The target is the cell shape determination protein CcmA from Thermohalobacteraceae, or possibly one domain of it. The site is a surface of strands and adjoining loops that mixes hydrophobic, polar and charged side chains, and the binder is an antibody Fv. All structures and binding effects here are computed estimates, and only experiments could confirm them.

Target sequence: MSKSKSLMVLEKNALFQGTLNASGDIKINGIFKGDIYSANNVYISSTGKIIGNVEADNIIINGEVNGNIKAKTKIHLTENSILTGDIITKKFIIDRGAFFNGKCKRIN

Starting Fv: VH: EVQLVESGGGLVQPGGSLRLSCATSGFTFSEYAMSWVRQPPGKALEWLGFIRSKAQGETTEYSASVKGRFSISRDNSQSILYLQMNTLRAEDSATYYCARLMDKSLAMRYWGQGTSVTVSS VL: DIVMTQSPSSLAVSAGEKVTMSCKSSQSLYDSEYDDDALAWYQQKPGQSPKLLIYWAFVQASGVPDRFTGSGSGTDFTLTINGVQAEDLAVYYCKQSLSGHTFGGGTKLELK

Residues are numbered sequentially along each chain. The heavy chain starts against target E79 and the I93 to R96 stretch, while the light chain covers target Y43, I60, K74 and H76. Each mutant is compared with the parent, the best design up to that point.

## Light-chain W56->D

The W56->D mutant is a poorer predicted binder than the starting design. The tryptophan, in CDR-L2, rests against target H76, whereas the mutant has no reliable pose. A small carboxylate probably cannot replace the broad surface of the indole.

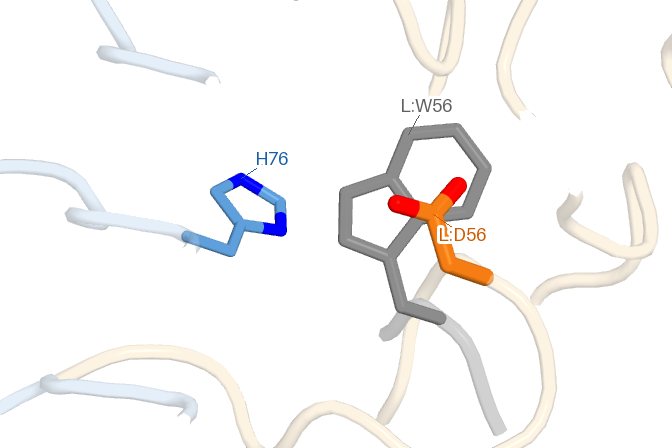
Light-chain W56->D beside target H76, with the old side chain gray, the new one orange and target residues blue. In every panel, a dashed line is a polar contact in that particular model; the text goes by what most predictions agree on, which may be fewer bonds.

## Light-chain S62->E

S62->E ranks lower than the parent. This CDR-L2 serine only grazes target N80, and the glutamate mutant cannot be placed with confidence. Repulsion from the neighboring target E79 is one possible cause.

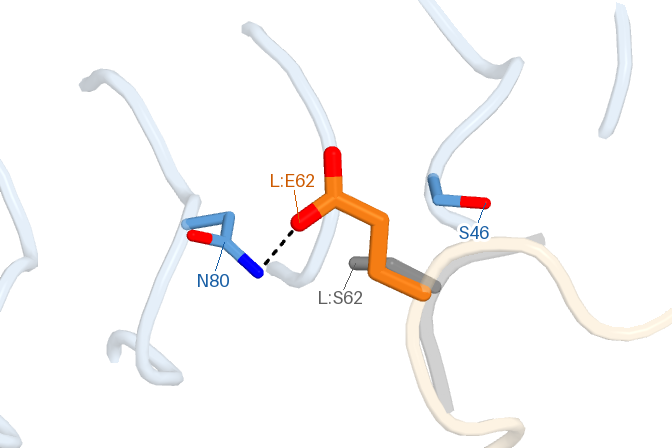
Light-chain S62->E with target S46 and N80.

## Heavy-chain R109->W

With R109->W in CDR-H3, the design scores below the parent. The arginine forms a salt bridge with target E79, which a neutral tryptophan cannot do. The mutant's pose is uncertain, so either lost charge or added bulk could be responsible.

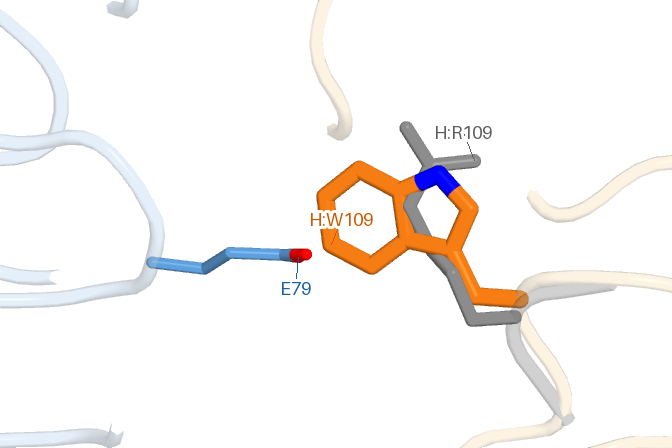
Heavy-chain R109->W near target E79, with the mutant laid onto the parent's pose.

## Light-chain F58->Y

F58->Y gives a poorer predicted binder. The CDR-L2 phenylalanine lies against target I60, and no dependable pose emerges for the tyrosine mutant. The added hydroxyl may be hard to accommodate at this hydrophobic contact.

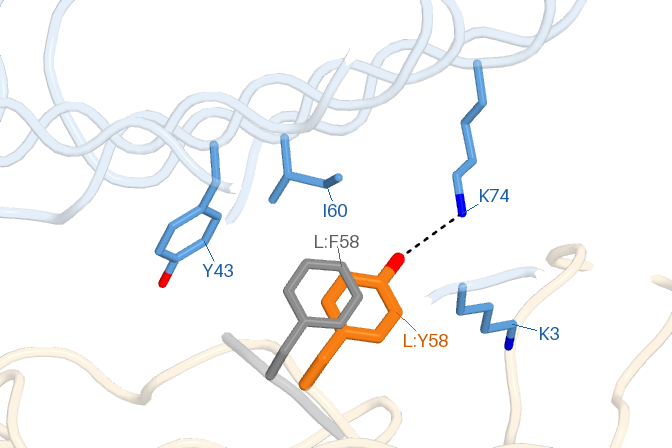
Light-chain F58->Y with target Y43, I60 and K74.

## Light-chain Q60->L

The Q60->L mutant ranks lower. In the parent, this CDR-L2 residue hydrogen-bonds through its backbone to target Y43 and N62. Leucine has the same backbone groups, yet the mutant's placement is unresolved, so these contacts do not explain the decline.

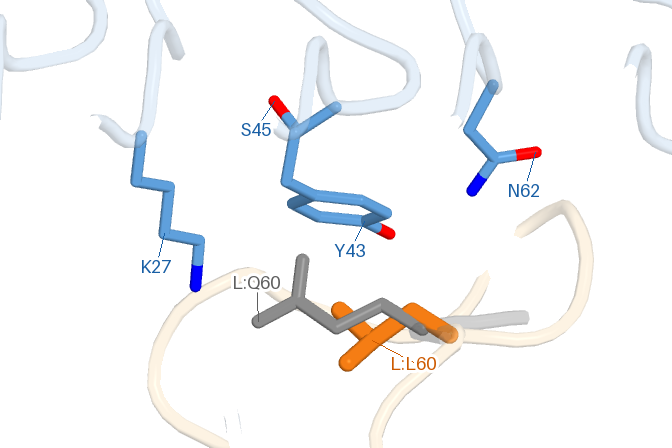
Light-chain Q60->L with target K27, Y43 and N62.

## Light-chain S62->H

S62->H is a better predicted binder and becomes the parent. Where serine hardly reaches target N80, histidine sits against S46 and N80 and hydrogen-bonds to the backbone of target N62 and E79. Heavy-chain R100 also gains a salt bridge with E79. The imidazole seems to fill space among these polar loops without adding a negative charge.

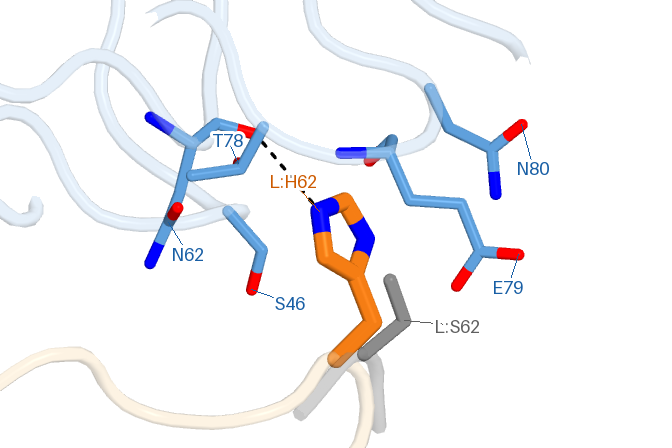
Light-chain S62->H among target S46, N62, E79 and N80.

## Heavy-chain A55->E

The A55->E mutant scores above the parent and is carried forward. The CDR-H2 alanine has no lasting contact with the target, while glutamate reaches R96 and forms a salt bridge. Heavy-chain E31 also comes to rest against R96. The gain plausibly comes from giving this arginine another acidic partner.

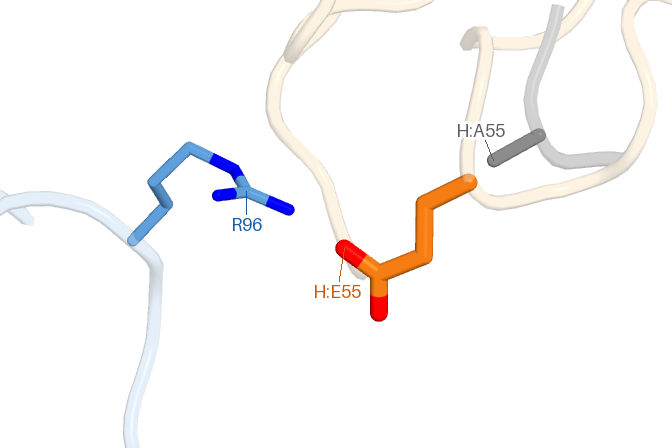
Heavy-chain A55->E with target R96.

## Light-chain D36->E

D36->E, in CDR-L1, ranks higher and is kept. Both acids form a salt bridge with target K74, and light-chain D35 now also leans on that lysine. Elsewhere, heavy-chain E31 stops packing against R96, and light-chain H62 loses its bond to the E79 backbone. The longer side chain may meet K74 more comfortably, although these mixed changes do not establish why.

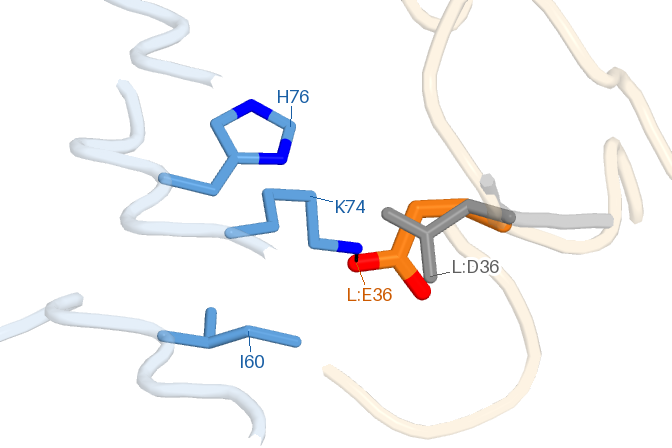
Light-chain D36->E with target I60, K74 and H76.

## Heavy-chain E31->D

The E31->D mutant ranks level with the parent and is not adopted. Glutamate at this CDR-H1 position has a salt bridge with target R96. Aspartate keeps it and also packs against the arginine, so either length of acid appears to serve.

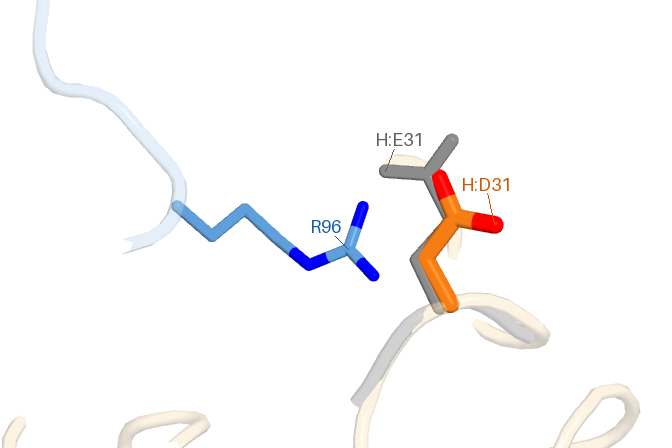
Heavy-chain E31->D with target R96.

## Heavy-chain E31->M

E31->M likewise scores about the same, and the parent stays. Methionine trades the salt bridge for packing against target R96. Light-chain V59 gains contact with target T78, and light-chain H62 recovers its bond to the E79 backbone. Charge at position 31 seems dispensable, perhaps because heavy-chain E55 already pairs with R96.

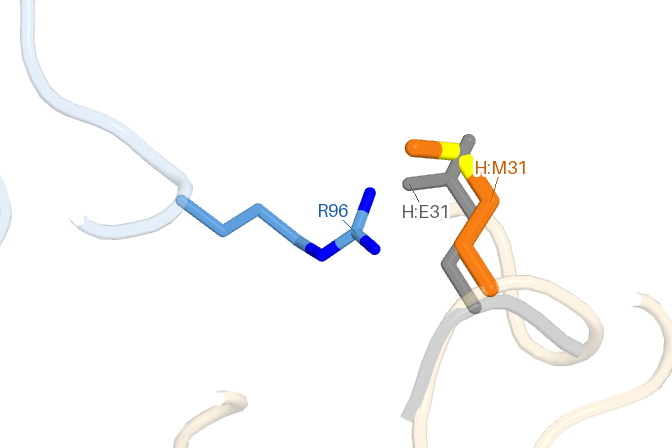
Heavy-chain E31->M with target R96.

## Light-chain E36->P

E36->P is a far poorer predicted binder. Proline removes the carboxylate that pairs with target K74, and the complex no longer has a trustworthy pose. Proline also restricts the backbone, so distortion of CDR-L1 may add to the cost of the lost salt bridge.

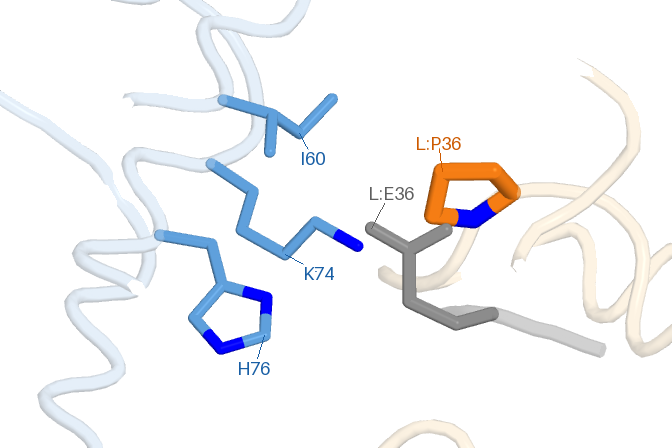
Light-chain E36->P with target I60, K74 and H76.

## Light-chain Q60->I

With Q60->I, the design ranks lower. The backbone hydrogen bonds to target Y43 and N62 persist, while across the interface heavy-chain D103 loses its bond to the R96 backbone. Leucine and isoleucine both fare worse than glutamine, which suggests a preference for a polar side chain that the local contacts leave unexplained.

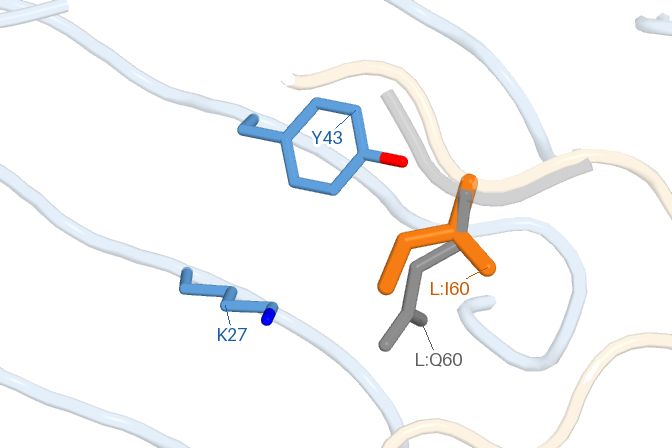
Light-chain Q60->I with target K27 and Y43.

## Heavy-chain K104->Q

The K104->Q mutant scores far below the parent. This CDR-H3 lysine lies along target I93, hydrogen-bonds to the I94 backbone and forms a salt bridge with D95. Glutamine only brushes I93 and D95.

Light-chain Y55 gains a hydrogen bond to D95, and heavy-chain D103 is no longer close to that like charge. However, heavy-chain R100 and M102 both lose contact with target E79. Lysine's length and charge together appear to seat the whole loop.

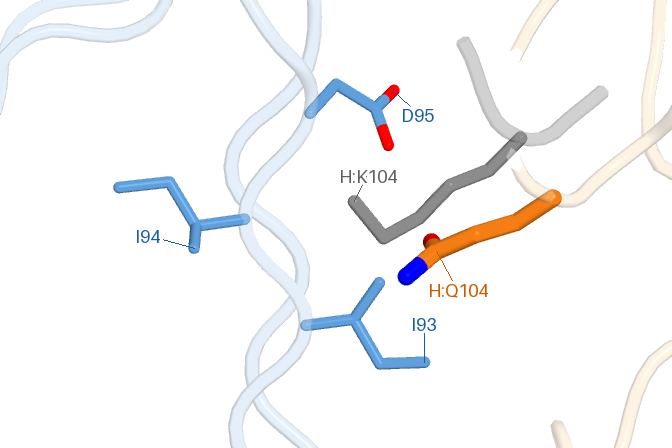
Heavy-chain K104->Q with target I93, I94 and D95.

## Light-chain H62->R

H62->R yields a poorer predicted binder. Arginine keeps the contact with target S46 and the bond to the N62 backbone, but replaces packing against N80 with a bond to its backbone. Light-chain D35 also loses a salt bridge with target K91. Since histidine outranks serine, glutamate and arginine, the fit of its compact ring probably matters more than charge or length.

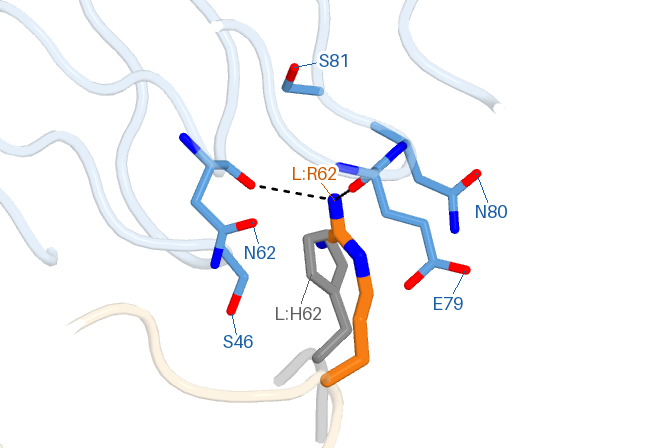
Light-chain H62->R with target S46, N62, E79 and N80.

## Heavy-chain M102->I

The M102->I mutant ranks higher and becomes the parent. The CDR-H3 methionine rests on target E79, whereas isoleucine makes only glancing contact with E79 and D95. Meanwhile, heavy-chain E31 packs against R96 again, and D103 against D95. The benefit may be indirect, with the branched side chain shaping the loop for its neighbors.

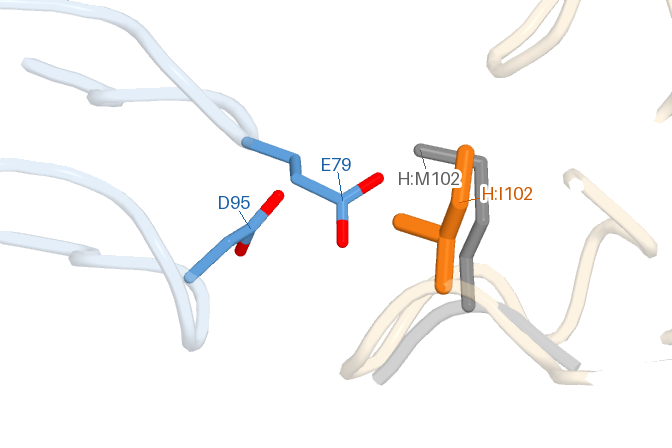
Heavy-chain M102->I with target E79 and D95.

## Heavy-chain D103->E

D103->E ranks far lower than the parent. The CDR-H3 aspartate packs against target D95 and R96 and hydrogen-bonds to the R96 backbone, despite the like charge of D95. Glutamate keeps the R96 contacts, adds a salt bridge there and moves off D95. These changes look mostly favorable and do not account for the large drop, although the shorter acid may simply fit the loop better.

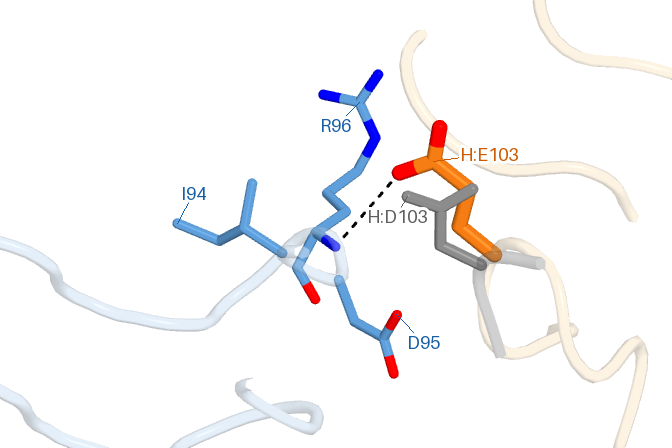
Heavy-chain D103->E with target I94, D95 and R96.

## The resulting design

The best design combines heavy-chain A55->E + M102->I with light-chain D36->E + S62->H. It is a far better predicted binder than the starting Fv, and its interface is modelled with confidence.

Final Fv: VH: EVQLVESGGGLVQPGGSLRLSCATSGFTFSEYAMSWVRQPPGKALEWLGFIRSKEQGETTEYSASVKGRFSISRDNSQSILYLQMNTLRAEDSATYYCARLIDKSLAMRYWGQGTSVTVSS VL: DIVMTQSPSSLAVSAGEKVTMSCKSSQSLYDSEYDEDALAWYQQKPGQSPKLLIYWAFVQAHGVPDRFTGSGSGTDFTLTINGVQAEDLAVYYCKQSLSGHTFGGGTKLELK

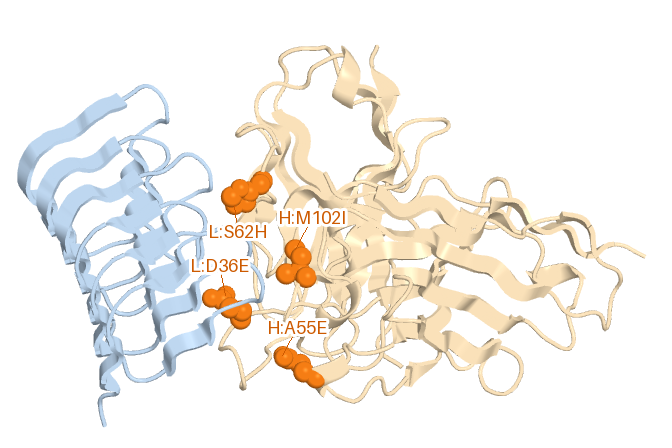
The final complex, with the target pale blue, the binder pale orange and the side chains that differ from the start as orange spheres.

## What the target wants from a binder

The predictions favor acids facing the target's basic residues: heavy-chain E55 for R96 and light-chain E36 for K74, with light-chain D35 reaching K91. Heavy-chain position 31 is more permissive, accepting glutamate, aspartate or methionine.

In CDR-H3, they favor isoleucine at 102, the short aspartate at 103, and lysine at 104 to lie along target I93 and bond to the I94 backbone. Target E79 pairs with an arginine, heavy-chain R109 at the start and R100 in the final model.

In CDR-L2, they favor tryptophan at 56 against target H76, phenylalanine at 58 against Y43 and I60, glutamine at 60, and histidine at 62 among the polar loops.

The costliest predicted changes, and those most worth avoiding, are proline at light-chain 36, glutamine at heavy-chain 104 and glutamate at heavy-chain 103. Also disfavored are tryptophan at heavy-chain 109 and, in the light chain, aspartate at 56, tyrosine at 58, leucine or isoleucine at 60, and glutamate or arginine at 62.